# Redesigning an antibody Fv against a bacterial protein-tyrosine-phosphatase

Target, a bacterial protein-tyrosine-phosphatase (residues unprefixed): MHLLFLCSQNKRRSLTAEKLFDGQNGHQARSAGTENNARIKLTPGLVGWADIIFCMEKKHVRRLKEKYSDIIADKTVICLNIPDDYSYMDDDLCELFESVVPEYL

Starting Fv (heavy chain H:, light chain L:, each numbered sequentially): VH: QVQLQQSGPRLVRPSQTLSLTCAISGDSISSQLIFWNWIRQSPSRGLEWLGYTYFLRNWRNDYAVSVKSRITVNPDTSRNQFTLQLNSVTPEDTALYYCARYQYFFALDYWGQGTLVTVSS VL: QSALTQPASVSGSPGQSITISCTGTSSDVVHDHSVSWYQQHPDKAPKVLLYYKGKRSSGVSSRFSGSKSGNTASLTISGLQAEDQADYHCSSRASRFTIVFGGGTKLTVL

Predicted starting complex, target first:
């Protein structure tokens, strides 16, 4: 499956999830940010590529729907409600992703 | 602005079931990885976590060992609320009961107003 | 018999700094994740002060800070004020998602 992880800046939460799941169990993972100054800004190409889109917060889901409603109509969008309080590759954050993301695969 | 509003009877007789309700505004009870907790407080025991319900693809629960045989926490998605049922109460269950929201590994960030429940003949 | 031990009471004078400890009775309790701290005034619900690695909740004064050393977490209140007189509770993770509380500490401001 193609997994896309979204947060605001793509420096911590979503990038961590990409690193954890890319190439695992036959899945491919990518990540992006919803904000203009994100590390990798979300594009229509990334949205189209994804089978499942994991958003960290409700505001990311709203942004996705505002800009890409046509593309995401046939895609699974999950809001994980993971706040912006973790460093990149934080052990607690990794434990959370590894216990949660597989439930949807 | 998440708000938790509690309701339920304040006096319960021994051997009966204590039932409390916590209504949620400003959030959805079905939000992934948001834990909807019951906690009680008494002079002798301080704050005591009782249990929660949460949604992760399916509804799930965990309960404190001390009450596990008597407790049920249920979501009500249509009313955006959750309930505590504590069976076979004794005077030792007399306490101030709180509902509270927990976000994974963080904190109990929103609390209900509290309900003092007295268990007495 | 709480898994987290706090002193029953602490006191200080206005302007002083005070520290409240929270020690795990099992080494696994405090080291698994960050300890959280709550302030509770009489007849009020607890209010979160600090969480996750000493991060302050929104609107909490920088006079409140947290630290951890080994199996002990500490809440420090600097520049003590009369309004800081309250009960203080620590909490930590007991298992993956479950919570345990300390016994609570009554802070008196003299």

None of these antibodies was made or assayed, and every structure and effect on binding is a computed prediction.

## Round 1: H:L56W

H:L56W was expected to hurt binding badly, so the starting design remained the running best. In CDR-H2, the leucine had rested against V100, E103 and Y104 on a target helix. With tryptophan, no reliable complex emerged, perhaps because the indole was too large for that surface.

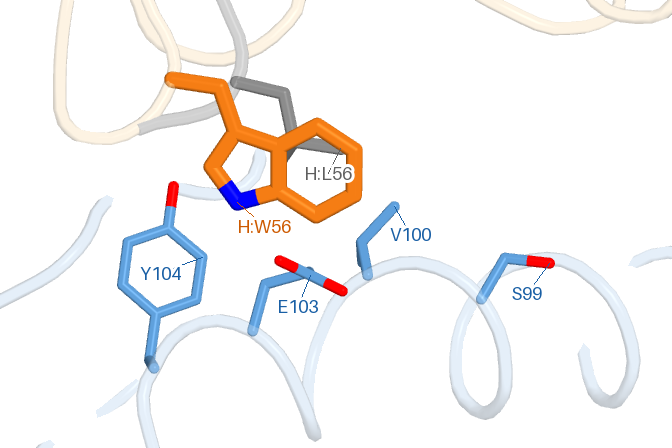
H:L56W beside target S99, V100, E103 and Y104, with the old side chain in gray, the new one in orange and target residues in blue. Only one of the repeated predictions is pictured each time, with dashes for its possible hydrogen bonds; a bond that most other predictions lack is treated as absent in the text.

## Round 2: H:F105Y

The CDR-H3 change H:F105Y was expected to hurt and was dropped. Phenylalanine had leaned on target D92, whereas tyrosine lay against Y86. The added hydroxyl may have redirected the ring, though the exchange of partners did not by itself explain the loss.

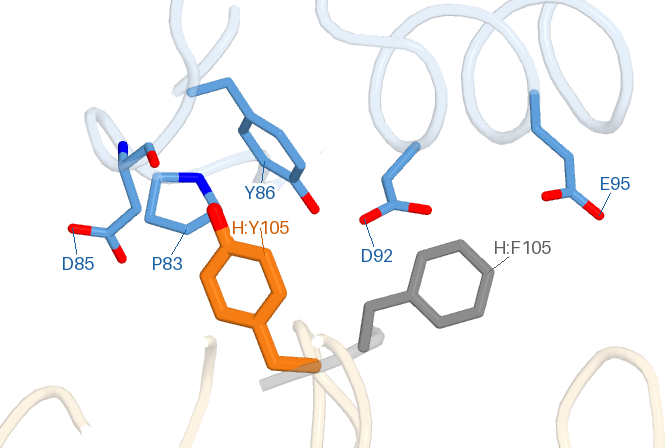
H:F105Y with target P83, D85, Y86, D92 and E95.

## Round 3: H:L33N

H:L33N, in CDR-H1, was expected to hurt severely and was not kept. Leucine had made a hydrophobic contact with target V100, and the asparagine variant could not be placed with confidence. A polar amide was probably a poor partner for valine, which offers no side-chain hydrogen bonds to replace those lost with water.

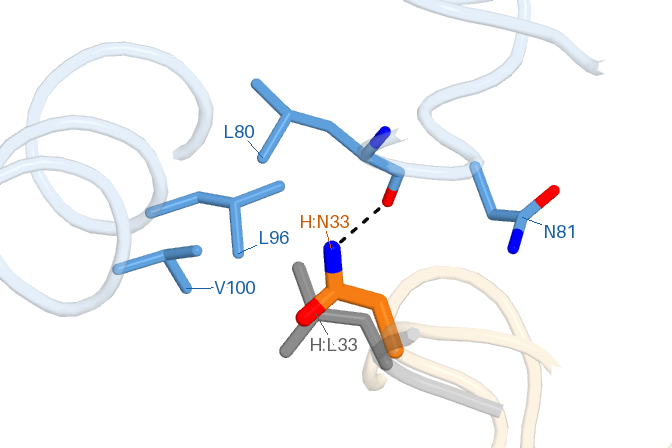
H:L33N near target L80, N81, L96 and V100.

## Round 4: H:L33G

Glycine at the same position, H:L33G, was expected to hurt greatly, leaving the running best unchanged. The side chain that had met target V100 was gone, and the binding mode became uncertain. Lost hydrophobic contact and a more flexible loop were both plausible causes.

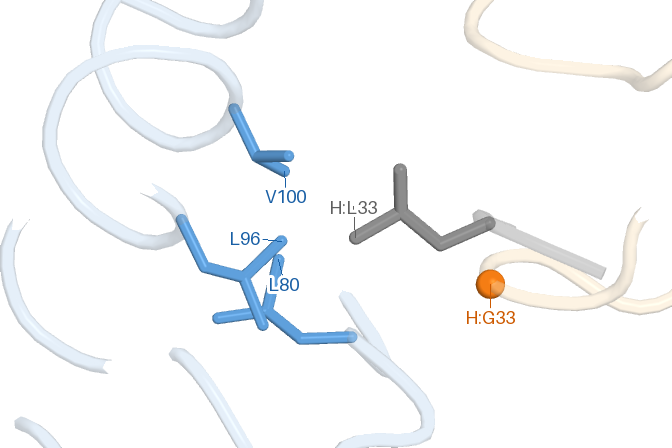
H:L33G with target L80, L96 and V100.

## Round 5: L:Y52K

In CDR-L2, L:Y52K was expected to hurt by a wide margin and was discarded. Tyrosine had lain against target D85 and Y86 while hydrogen-bonding to D90. Lysine gave no dependable pose despite the nearby acids, suggesting that positive charge could not stand in for the ring and its hydroxyl.

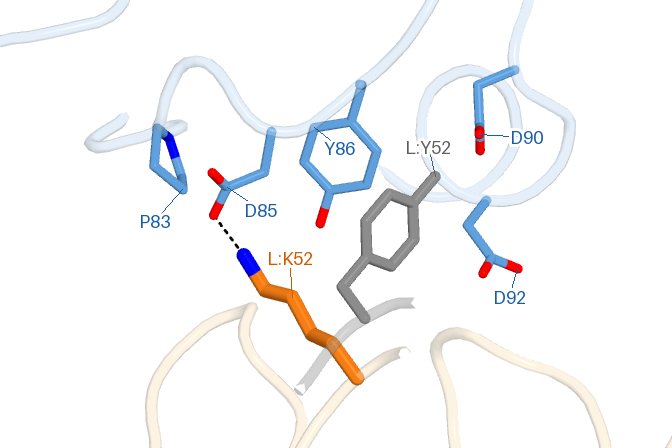
L:Y52K among target P83, D85, Y86, D90 and D92.

## Round 6: H:F105P

H:F105P was expected to hurt, and the starting design stayed in place. The ring that had touched target D92 was removed, and the resulting complex was too uncertain to read. Proline restricts the backbone and may have sat poorly among the starting design's residues, but no contacts were available to support that.

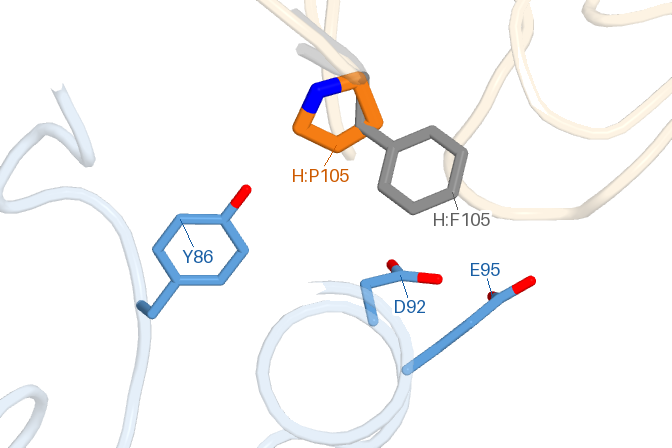
H:F105P near target Y86, D92 and E95.

## Round 7: H:L33F and L:Y52Q

Together, H:L33F and L:Y52Q were expected to hurt heavily, and neither was retained. Leucine had contacted target V100, and tyrosine had engaged D85, Y86 and D90; the variant had no trustworthy placement. Crowding by phenylalanine or loss of the tyrosine ring could have been responsible, and this round could not separate them.

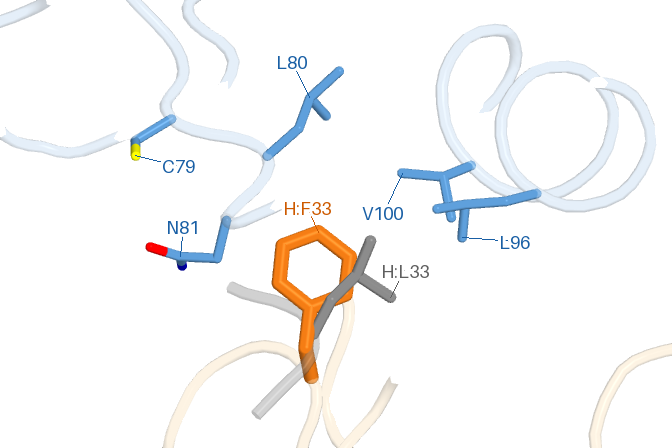
H:L33F with target C79, L80, N81, L96 and V100.

## Round 8: H:F106R

H:F106R, in CDR-H3, was expected to help and became part of the running best. Phenylalanine had rested on target P83 and D85. Arginine preserved the P83 contact and formed a salt bridge with D85, although the bridge between L:R93 and target E95 disappeared. Arginine probably suited this loop because its aliphatic stem could meet the proline while its charged tip paired with the aspartate.

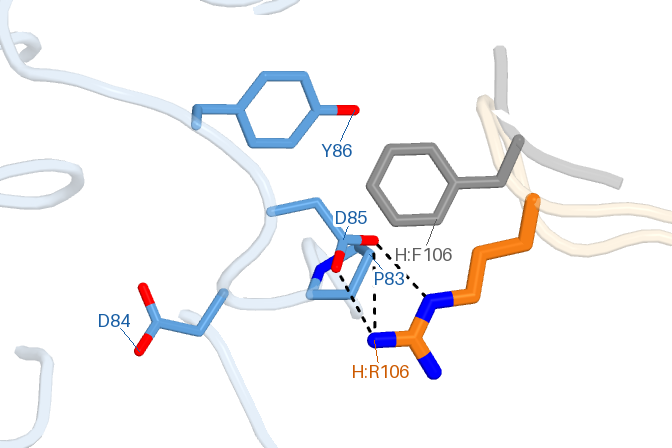
H:F106R beside target P83, D84, D85 and Y86.

## Round 9: H:Q32I

The CDR-H1 change H:Q32I was expected to make little difference and was not adopted. Both residues made a backbone hydrogen bond with target N81, and isoleucine also touched target Y104. Elsewhere, H:L33 reached L96, and L:R96 gained contact with E95 and a hydrogen bond to S99. The preserved backbone bond may explain the tolerance, but the added contacts brought no predicted advantage.

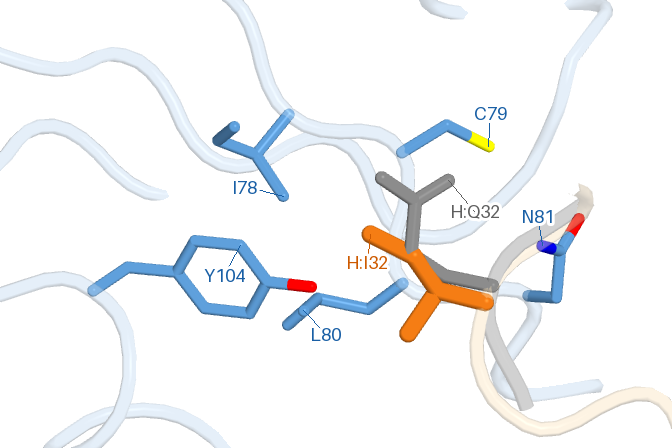
H:Q32I with target I78, C79, L80, N81 and Y104.

## Round 10: H:L33R and L:K53R

Pairing H:L33R with L:K53R was expected to hurt sharply, so the round 8 design remained the running best. Leucine had covered target V100 and lysine had formed a salt bridge with D90, but the new side chains could not be located reliably. A charge beside V100 seemed the likelier problem, given the earlier H:L33 variants, though L:K53R was not tested alone.

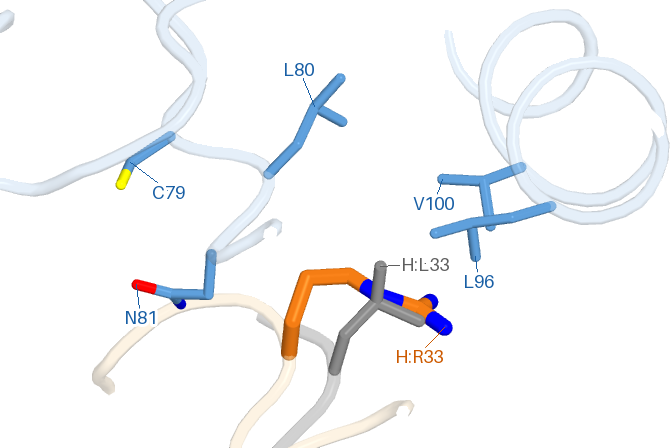
H:L33R near target C79, L80, N81, L96 and V100.

## Round 11: H:L56I and L:Y52L

The combination of H:L56I and L:Y52L was expected to hurt badly and was rejected. Isoleucine still met target E103 and Y104 but lost V100. The new light-chain leucine stayed against D85 and Y86 without tyrosine's hydrogen bond to D90.

Other contacts also moved: H:L33 gained L80, H:F105 exchanged Y86 for E95 and L96, H:I34 lost N81, and H:Q103 lost P83. Side-chain shape and the missing hydroxyl may both have mattered, but neither change could be blamed separately.

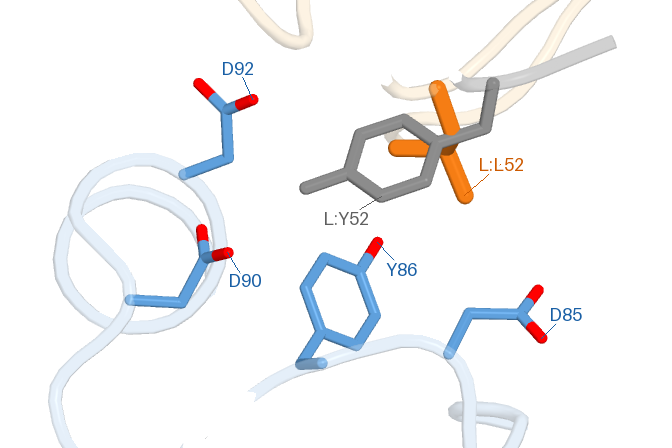
L:Y52L with target D85, Y86, D90 and D92.

## Round 12: H:L33G

Repeated on the design carrying H:F106R, H:L33G was again expected to hurt severely and was dropped. Removing the leucine that contacted target V100 once more left no credible complex. The salt bridge gained in CDR-H3 apparently could not compensate.

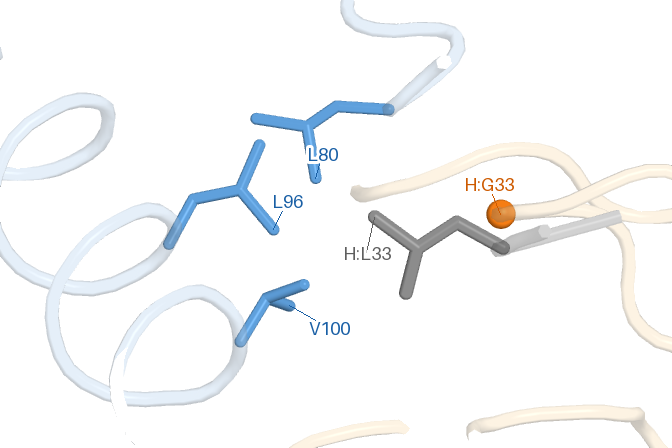
H:L33G beside target L80, L96 and V100.

## Round 13: H:S31G

H:S31G, in CDR-H1, was expected to hurt greatly, and serine was retained. Its hydrogen bond to target K58 vanished, and glycine only grazed N81. The antibody also shifted on the target, and H:Q103 lost contact with P83. Serine may have helped hold the binding orientation, through its hydrogen bond or by keeping the loop less flexible.

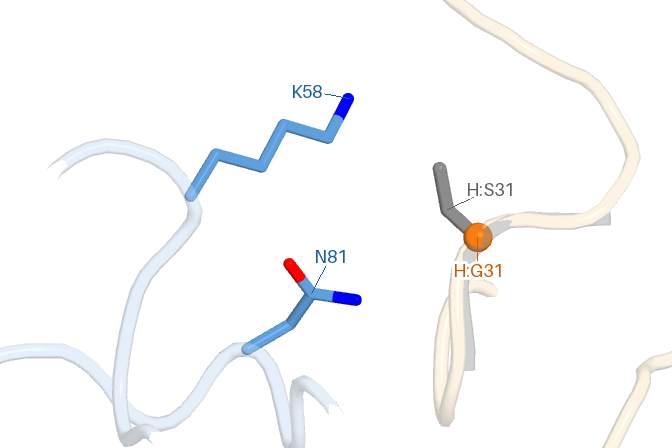
H:S31G with target K58 and N81.

## Round 14: H:Q103I

In CDR-H3, H:Q103I was expected to help, and it joined H:F106R in the running best. Isoleucine stayed against target P83 but gave up glutamine's hydrogen bond to the N81 backbone. Meanwhile, target E95 gained a hydrogen bond from H:Y104 and recovered its salt bridge with L:R93. L:Y52 reached D92, and H:F105 lost Y86. The benefit may have come from these surrounding adjustments, since isoleucine itself found no new partner.

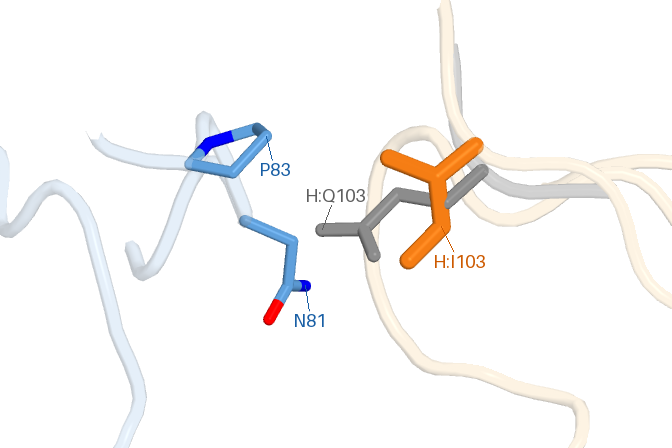
H:Q103I near target N81 and P83.

## Round 15: H:S31T and H:I103P

Made together, H:S31T and H:I103P were expected to hurt heavily, and both were discarded. Serine had hydrogen-bonded to target K58 and isoleucine had rested on P83; afterwards, no convincing pose was found. Threonine's extra methyl group or proline's backbone constraint could have disturbed a loop, but their effects were not separable.

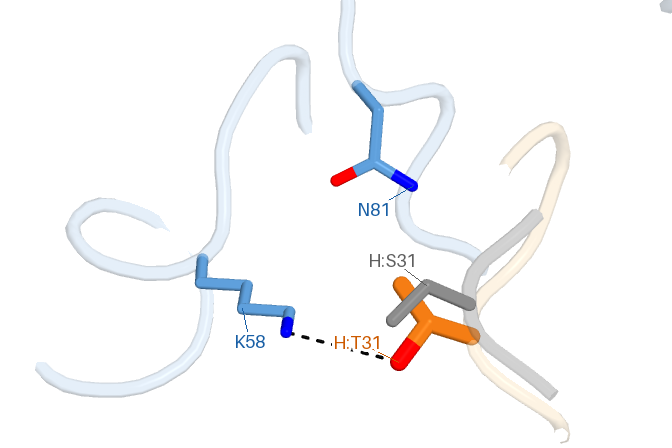
H:S31T beside target K58 and N81.

## Round 16: H:F105P and L:H33N

H:F105P with the CDR-L1 change L:H33N was expected to help greatly, and both entered the running best. Where phenylalanine had touched target D92, proline settled against P83 and Y86. Asparagine kept the hydrogen bond that histidine had made to D92. L:K55 traded simple contact with D85 for a salt bridge and a hydrogen bond to that residue's backbone. H:Y104 lost its bond to E95, and L:Y52 no longer pressed against D92.

Proline rings often sit well against aromatic side chains, so the pair may have improved the fit along this target loop. Yet H:F105P alone had been expected to hurt in round 6. The difference could have come from L:H33N, from the previously adopted H:F106R and H:Q103I, or from their combination, so neither new change earned sole credit.

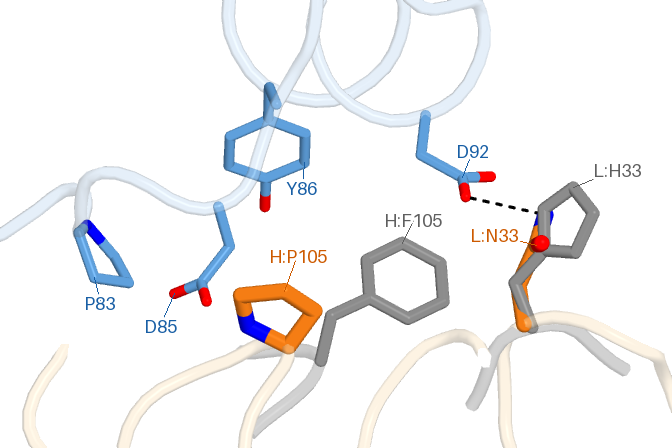
H:F105P and L:H33N with target P83, D85, Y86 and D92.

## Round 17: H:I103Q

The reversion H:I103Q was expected to leave binding about the same, so isoleucine stayed. Glutamine kept the contact with target P83 and restored the hydrogen bond to the N81 backbone. Isoleucine's advantage in round 14 therefore seemed to have depended on the surrounding residues.

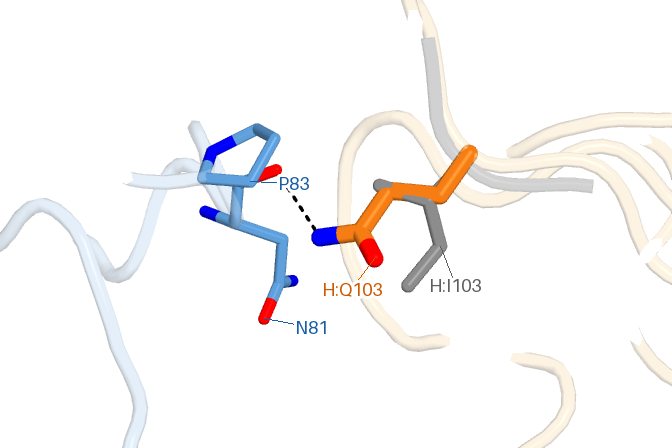
H:I103Q beside target N81 and P83.

## The final design

The overall best was the round 16 design, carrying H:Q103I, H:F105P, H:F106R and L:H33N. Together these changes were expected to help greatly relative to the start, and the interface was predicted with confidence.

Final Fv: VH: QVQLQQSGPRLVRPSQTLSLTCAISGDSISSQLIFWNWIRQSPSRGLEWLGYTYFLRNWRNDYAVSVKSRITVNPDTSRNQFTLQLNSVTPEDTALYYCARYIYPRALDYWGQGTLVTVSS VL: QSALTQPASVSGSPGQSITISCTGTSSDVVHDNSVSWYQQHPDKAPKVLLYYKGKRSSGVSSRFSGSKSGNTASLTISGLQAEDQADYHCSSRASRFTIVFGGGTKLTVL

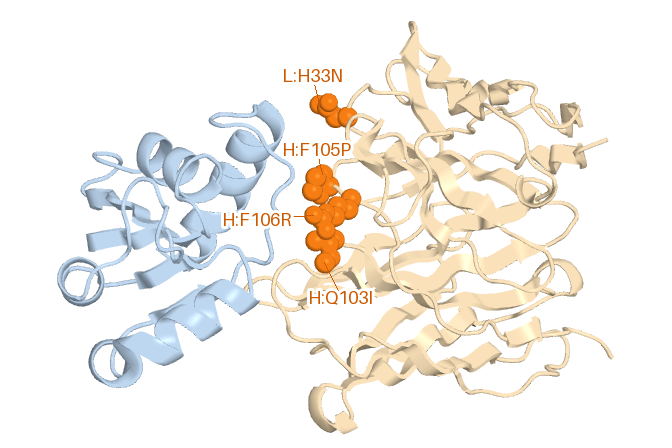
The whole final complex, with the target in pale blue, the binder in pale orange and side chains that differ from the start as orange spheres.

## What this target wants from a binder

Along the acidic stretch from target D85 to D92, the predictions favored well-placed positive charges and hydrogen-bond donors. H:R106 and L:K55 paired with D85, L:K53 paired with D90, and L:N33 bonded to D92. Of these, only the arginine's benefit was isolated. L:Y52 was best left as tyrosine, with its ring against D85 and Y86 and hydrogen bonds to D90 and D92. Beside target P83, either isoleucine or glutamine served at H:103 in the final setting, while H:P105 was favored only alongside the other adopted changes.

At target V100, the predictions favored medium-sized hydrophobic side chains, namely the leucines H:L33 and H:L56. They also favored the small, polar H:S31 beside K58, whereas H:Q32 tolerated isoleucine with its backbone bond intact. The salt bridges from H:D27 to K58 and H:R60 to E103 were present in the starting and final models but were never probed.

The predictions argued against glycine or asparagine at H:33, tryptophan at H:56, glycine at H:31 and lysine at L:52, and against every paired change involving those positions. They also cautioned against assuming that a CDR-H3 change would have the same effect once its neighbors had changed.